User: The target is a bacterial CHRD domain-containing protein.

Target sequence: MRGVHLAPQNNSGESGTATLTKQSDKQTKVVLAVTGGPAGVSQPVHIHKGSCAKLDPKPAYALSPLVNGKSETVVNASLDDLRKGGYAINGHKSAQQASTYVFCGELGK

Starting nanobody sequence: QVQLVESGGGLVQAGGSLRLSCAASGFTISYGYAHWYRQAPGKEREWVAAISPSGSSTHYADSVKGRFTISRDNAKNTVYLQMNSLKPEDTAVYYCNVEDLSRDRPLRFYWGQGTQVTVSA

A model of the two together, with the target as the first chain:
Amino acid sequence: MRGVHLAPQNNSGESGTATLTKQSDKQTKVVLAVTGGPAGVSQPVHIHKGSCAKLDPKPAYALSPLVNGKSETVVNASLDDLRKGGYAINGHKSAQQASTYVFCGELGK
Amino acid sequence: QVQLVESGGGLVQAGGSLRLSCAASGFTISYGYAHWYRQAPGKEREWVAAISPSGSSTHYADSVKGRFTISRDNAKNTVYLQMNSLKPEDTAVYYCNVEDLSRDRPLRFYWGQGTQVTVSA
């Protein structure tokens, strides 16, 4: 189990944690708990290669969208790969305003 | 050229059913989340439902839970919304939104032009 801080971006007021739990040698459960977001809005969330300062804009893994502060996904990557591979999780404000990021956290920290 | 085309809208009486389709061309939908949104006259566009790339996970707005079902057929590059027990409050233009993760380029979200659903009392 690995806790990752999700810090707000663009003055969103959204912050929380991502919890990474080994499911198998090749799968990790990723659970997001975020406060400060809009109720009833689906906010897209992805894992990208790179740091929060400079993300690869092509996502490495899609995550279940954040709805009411929660998201849970099993990704087909080992916990070690996610922690050591130079990845970050980010959230988008909404599908309508997808170019606006609202939080980010680096998985190796 | 990327295109999302919704179809299946129309006029239906309260209590009735409609099935919406969203056919994608120019990219492969199987790698990204797909969504349905709707917009009633004079209101902001609101989220209705979402489905995971494989179809294994679905999510719904509280106002439609138990009545609407989102699904996808990745072989046909198409997303569906089955709408049952329709109410006049469901009257809106329904829009499909799909993440494009099928290409080696930045994440993009594509929108269809919408299909009108009108539910009469």
């Amino acid at each position: 189990m690995r806790g990752v801080h999700l810090a707000p971006q663009n003055n969103s007021g959204e912050s929380g944690t991502a919890t990474l739990t080994k499911q198998s040698d090749k799968q990790t459960k990723v659970v997001l708990a975020v406060t400060g977001g809009p109720a009833g809005v689906s906010q897209p969330v992805h894992i990208h290669k790179g740091s929060c300062a400079k993300l690869d804009p092509k996502p490495a893994y899609a995550l279940s969208p954040l709805v009411n502060g929660k998201s849970e996904t099993v990704v087909n990557a080992s916990l070690d790969d996610l922690r050591k591979g130079g990845y970050a999780i980010n959230g988008h404000k909404s599908a309508q305003q997808a170019s606006t990021y609202v939080f980010c956290g680096e998985l190796g920290k | 050229q990327v295109q999302l085309v919704e179809s299946g809208g129309g006029l239906v009486q309260a209590g009735g059913s409609l099935r919406l389709s969203c056919a994608a061309s120019g990219f492969t939908i199987s790698y990204g989340y797909a969504h349905w949104y709707r917009q009633a006259p004079g209101k902001e566009r609101e989220w209705v439902a979402a489905i995971s790339p494989s179809g294994s996970s679905t999510h719904y707005a509280d106002s439609v839970k138990g009545r609407f079902t989102i699904s996808r057929d990745n072989a046909k590059n198409t997303v569906y919304l089955q709408m049952n027990s329709l109410k006049p409050e469901d009257t809106a233009v329904y829009y499909c939104n799909v993440e494009d993760l099928s290409r080696d380029r930045p994440l993009r979200f594509y929108w269809g032009q919408g299909t009108q659903v009108t539910v009469s009392a």

Every structure and binding effect discussed here is computed rather than measured.

The first trial is R103Q+P106V. Binder R103 grazes target K58, and P106 rests against target P57. Tell me if this compromises predicted binding.

Advisor: Yes, predicted binding is compromised, so the starting design remains the current lead. No reliable pose emerges to explain why, and neither swap can be blamed alone.

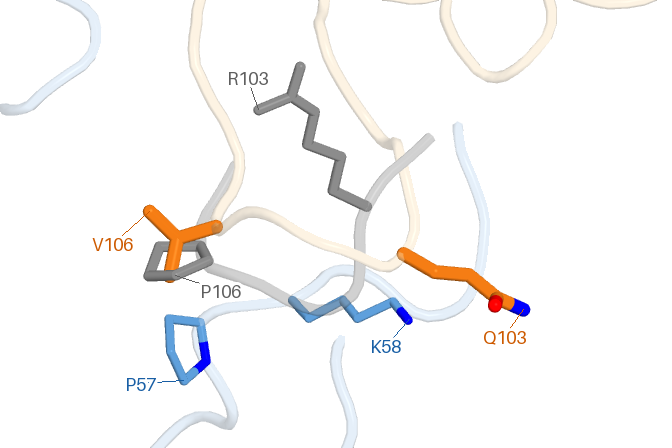
R103Q+P106V near target P57 and K58, with old side chains gray, new ones orange and target residues blue. Only one of the repeated predictions is pictured each time, with dashes for its possible hydrogen bonds; only those that persist from model to model count as bonds in the text.

User: Binder L101 in CDR3 touches target P59. Does L101W improve modelled binding?

Advisor: Yes, modelled binding improves, making this the current lead. Tryptophan keeps target P59 and adds A60, Y61 and A62. Its broad ring probably covers a stretch of strand that leucine cannot span.

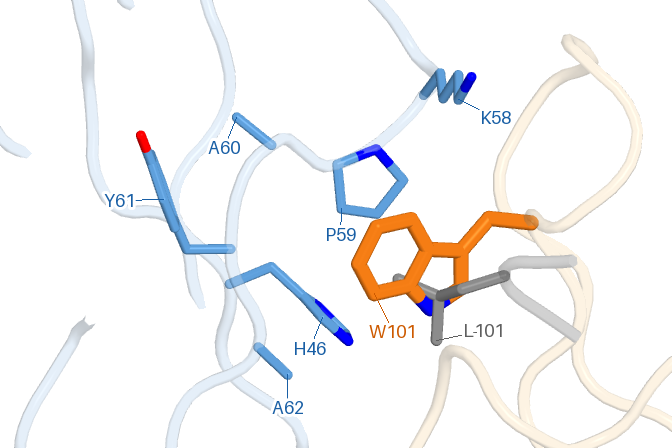
L101W beside target H46 and K58 through A62.

User: Binder L107 sits against target H46 and P59, with a backbone-to-backbone hydrogen bond to P57. Which direction does predicted affinity move with L107F?

Advisor: Sharply downward in the prediction. Phenylalanine still meets H46 and P59, but the hydrogen bond disappears, as does binder P106's contact with target P57. The rigid ring may push the loop out of register.

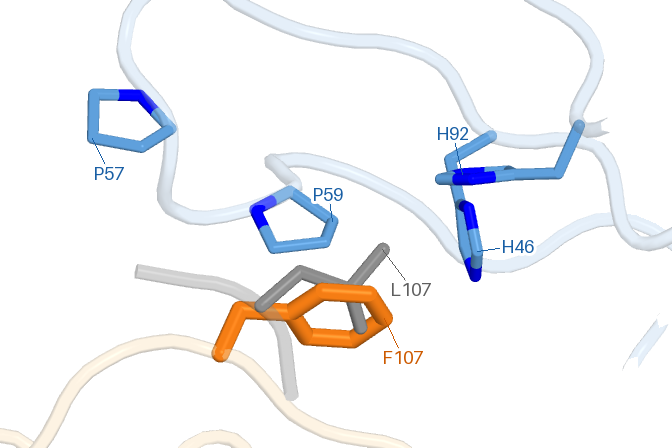
L107F among target H46, P57, P59 and H92.

User: Binder E99 touches and hydrogen-bonds to target H46, while D104 skims target K58. Tell me if E99T+D104E compromises computed binding.

Advisor: Yes, computed binding suffers badly, and the pose is uncertain. Threonine may be too short to reach H46, though the two swaps are not separated.

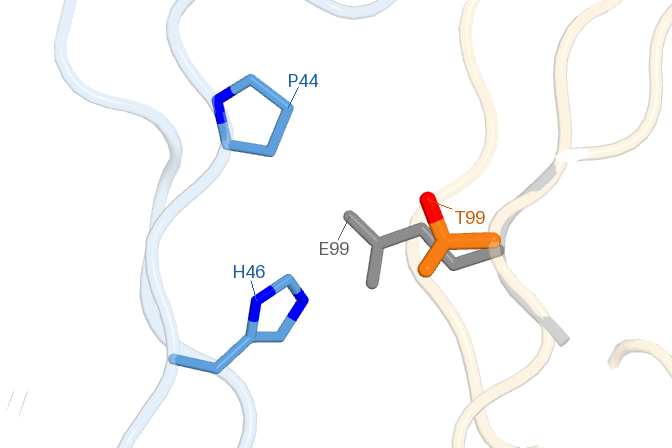
E99T near target P44 and H46, with the variant laid onto the earlier design's pose.

User: In CDR2, binder S57 has no steady target contact, and H59 brushes target S64 and P65. Does S57A+H59Y improve predicted binding?

Advisor: No, it makes predicted binding much worse. Without a dependable pose, the contacts cannot tell us which swap matters.

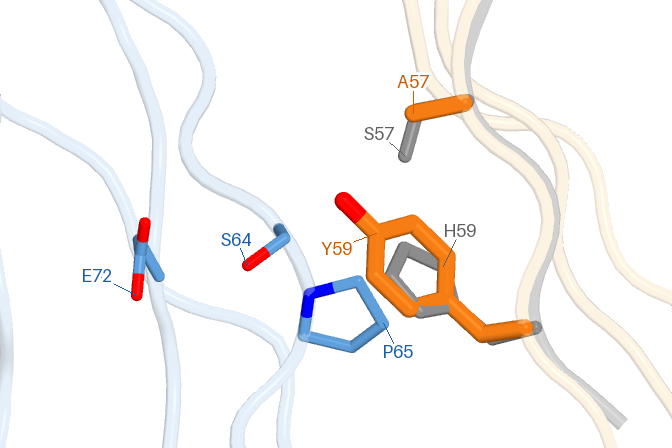
S57A+H59Y with target S64, P65 and E72.

User: Which direction does modelled affinity move with H59Y alone, replacing that light touch on target S64 and P65?

Advisor: Steeply downward in the model, again without a trustworthy pose. This swap is enough to do the damage, perhaps because the larger tyrosine fits poorly at this edge.

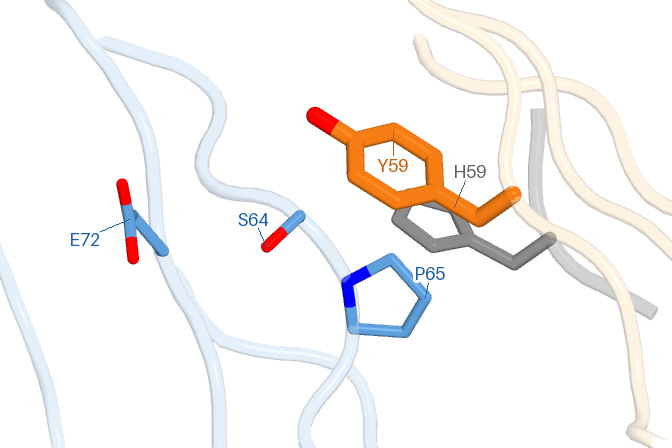
H59Y with target S64, P65 and E72.

User: Binder Y31 just reaches target A62, and E99 hydrogen-bonds to target H46. Tell me if Y31K+E99H compromises expected binding.

Advisor: Yes, expected binding falls greatly, and no clear pose is found. Both variants lacking E99 fare badly, suggesting that its carboxylate suits H46, but each carries a second swap.

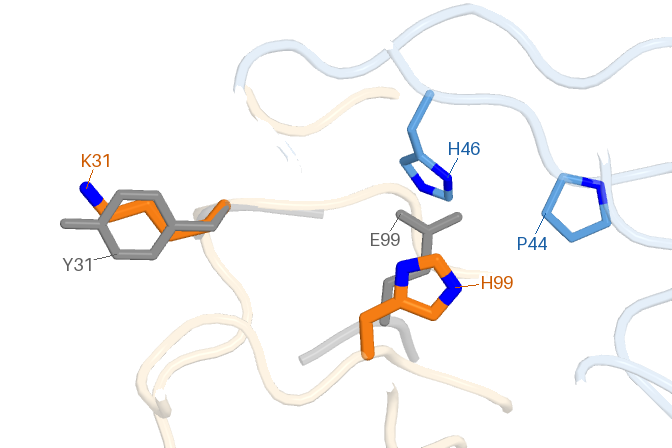
Y31K+E99H laid onto the earlier design's pose, with target P44 and H46.

User: Binder A34 in CDR1 makes no consistent target contact. Does A34T improve computed binding?

Advisor: Yes, computed binding improves, and A34T joins L101W in the current lead. Threonine makes no steady contact either. Elsewhere, binder R103 gains a backbone hydrogen bond with target K58, while E99 loses its packing against target H46. The benefit may be indirect, but these contacts do not establish a cause.

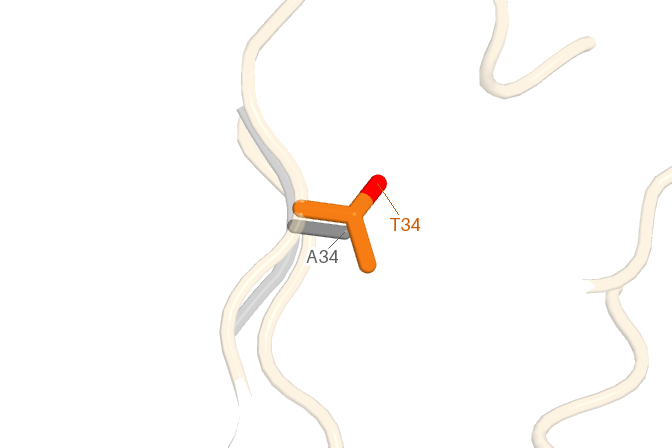
A34T, with no target residue close enough to draw.

User: Binder N97 in CDR3 only grazes target A95. Which direction does predicted affinity move with N97W?

Advisor: Upward in the prediction, so the swap is kept. Tryptophan lies against target P44 and A95, plausibly filling nonpolar space that the small, polar asparagine leaves open. Binder E99 and F109 gain packing against target H46, although W101 loses target A60.

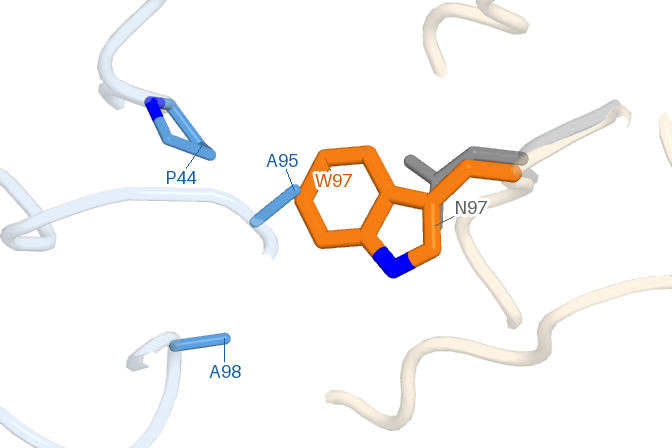
N97W beside target P44, A95 and A98.

User: In the current lead, binder H59 now rests against target S64. Does H59Y improve modelled binding here?

Advisor: No, modelled binding is much worse. Tyrosine also rests against S64, so the contacts leave the drop unexplained, but the penalty recurs in this changed background.

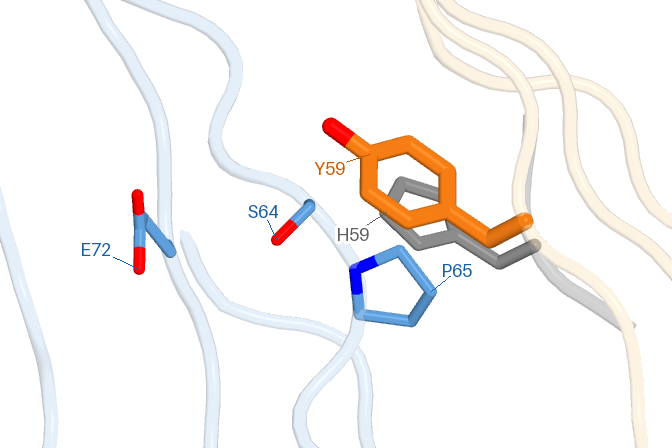
H59Y near target S64, P65 and E72.

User: Binder I29 has no stable target contact, and P106 meets target P57. Tell me if I29L+P106E compromises predicted binding.

Advisor: It doesn't; it strengthens predicted binding, and both swaps enter the current lead. L29 stays off the interface, and E106 keeps the P57 contact. Glutamate might suit the positive charge of nearby target K58, but no salt bridge appears, and neither swap is isolated.

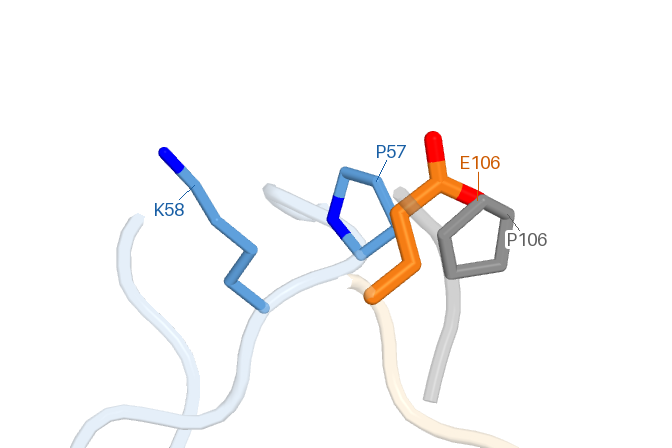
P106E beside target P57 and K58.

User: Binder W101 covers target P59, Y61 and A62. Which direction does computed affinity move with the reversal W101L?

Advisor: Computed affinity moves downward. Leucine holds only P59, and new hydrogen bonds from binder Y33 and R103 to target S64 and K58 do not compensate. This supports the idea that the broad ring matters.

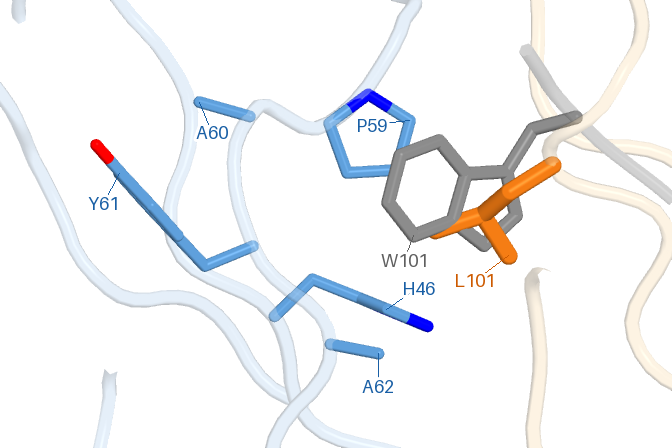
W101L beside target H46 and P59 through A62.

User: Binder L107 contacts target H46, P57 and P59, while binder F109 nestles among target P44, H46, H92 and A98. Does L107Q+F109S improve expected binding?

Advisor: No, expected binding is far weaker, with no reliable pose. Making both side chains polar probably strips away the hydrophobic cover around H46, though their separate shares are unknown.

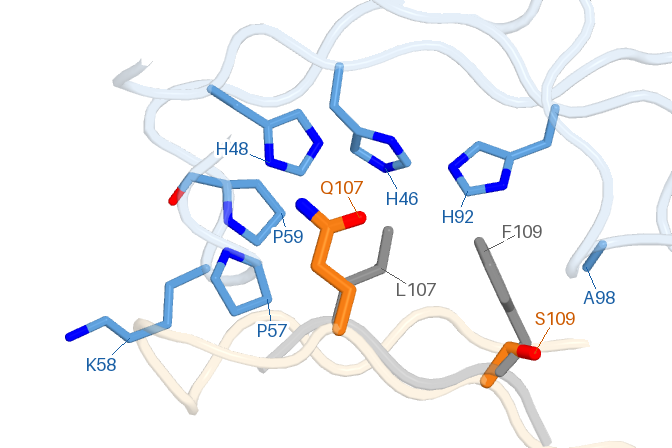
L107Q+F109S laid onto the earlier design's pose, with target residues including H46, P57, P59, H92 and A98.

User: Tell me if F109Y, on that same binder ring beside target P44, H46, H92 and A98, compromises modelled binding.

Advisor: No, modelled binding is about the same, and the current lead stands. Tyrosine keeps P44 and A98 but loses both histidines. Gains elsewhere, including a salt bridge from binder D104 to target K58, may offset losses such as binder Y33's hydrogen bond to target S64.

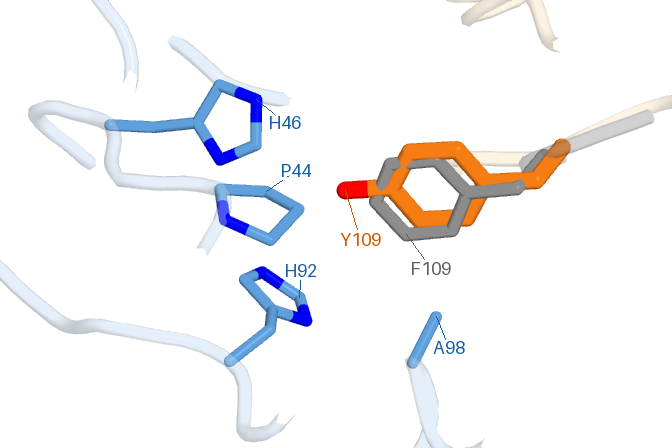
F109Y among target P44, H46, H92 and A98.

User: Binder W97 lies against target P44 and A95, and W101 against target P59, Y61 and A62. Which direction does predicted affinity move with W97N+W101I?

Advisor: Far downward in the prediction. Asparagine scarcely reaches A95, while isoleucine keeps P59 and A62 but misses Y61. Binder R45 also loses its backbone hydrogen bond with target Q96. Removing both large rings likely costs too much packing.

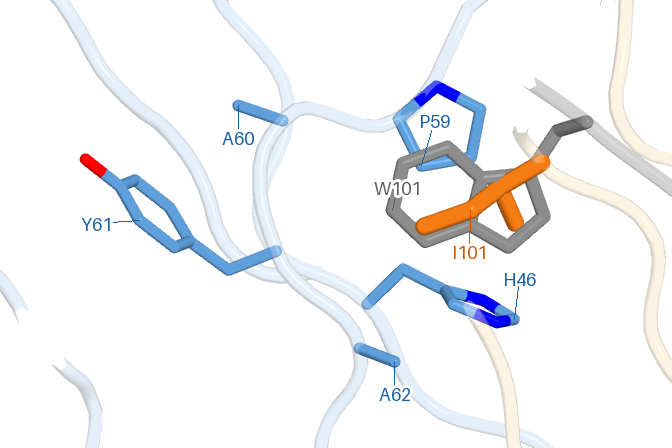
W101I beside target H46 and P59 through A62.

User: Binder F109 still sits among target P44, H46, H92 and A98. Does F109L improve computed binding?

Advisor: No, computed binding is much worse, and the pose is unresolved. Since tyrosine is tolerated, this site seems to need a flat aromatic ring, beyond mere hydrophobicity.

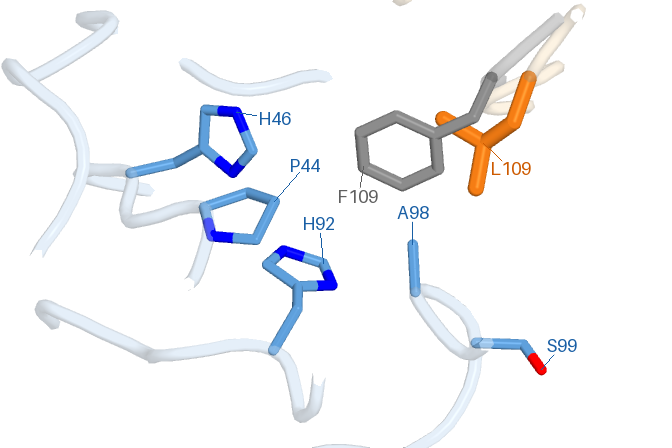
F109L among target P44, H46, H92, A98 and S99.

User: Binder A50 touches target P65, and R105 skims target K58. Tell me if A50L+R105K compromises predicted binding.

Advisor: Yes, predicted binding weakens. The pose shifts, with L50 meeting target A62 and K105 brushing target P57. Binder Y33 slides from target L63 and S64 toward A60 through A62. Leucine's bulk may force the move, though it is not tested alone.

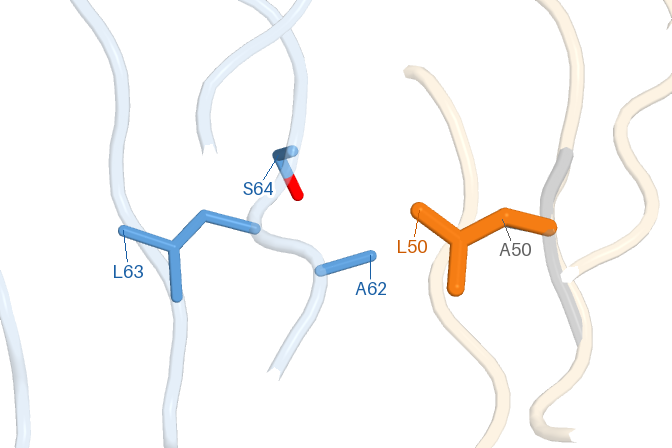
A50L near target A62, L63 and S64, with the old binder laid onto the new pose.

User: Which design comes out best overall?

Advisor: The one carrying I29L+A34T+N97W+L101W+P106E. It is predicted to bind far better than the start, with a confidently modelled interface.

Its sequence: QVQLVESGGGLVQAGGSLRLSCAASGFTLSYGYTHWYRQAPGKEREWVAAISPSGSSTHYADSVKGRFTISRDNAKNTVYLQMNSLKPEDTAVYYCWVEDWSRDRELRFYWGQGTQVTVSA

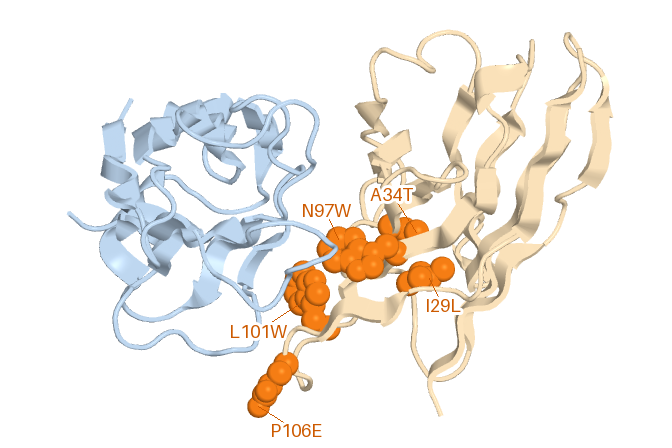
The whole final complex, with the target pale blue, the binder pale orange and side chains that differ from the start as orange spheres.

User: What does this target want from a binder?

Advisor: The predictions favor broad aromatic side chains in CDR3: W97 against target P44 and A95, W101 across target P59, Y61 and A62, and phenylalanine or tyrosine at 109 by target P44 and A98. They favor leucine at 107, with its backbone bonded to target P57, and probably glutamate at 99 for target H46. Outside CDR3, binder Y33 spans target A62 through P65, and framework W47 meets target S42 and V67, though neither is varied.

The predictions argue against shrinking the tryptophans, removing the ring at 109, or placing phenylalanine at 107 or tyrosine at 59. Less certainly, since the evidence comes from paired swaps, they also discourage replacing binder E99 or adding bulk at binder position 50.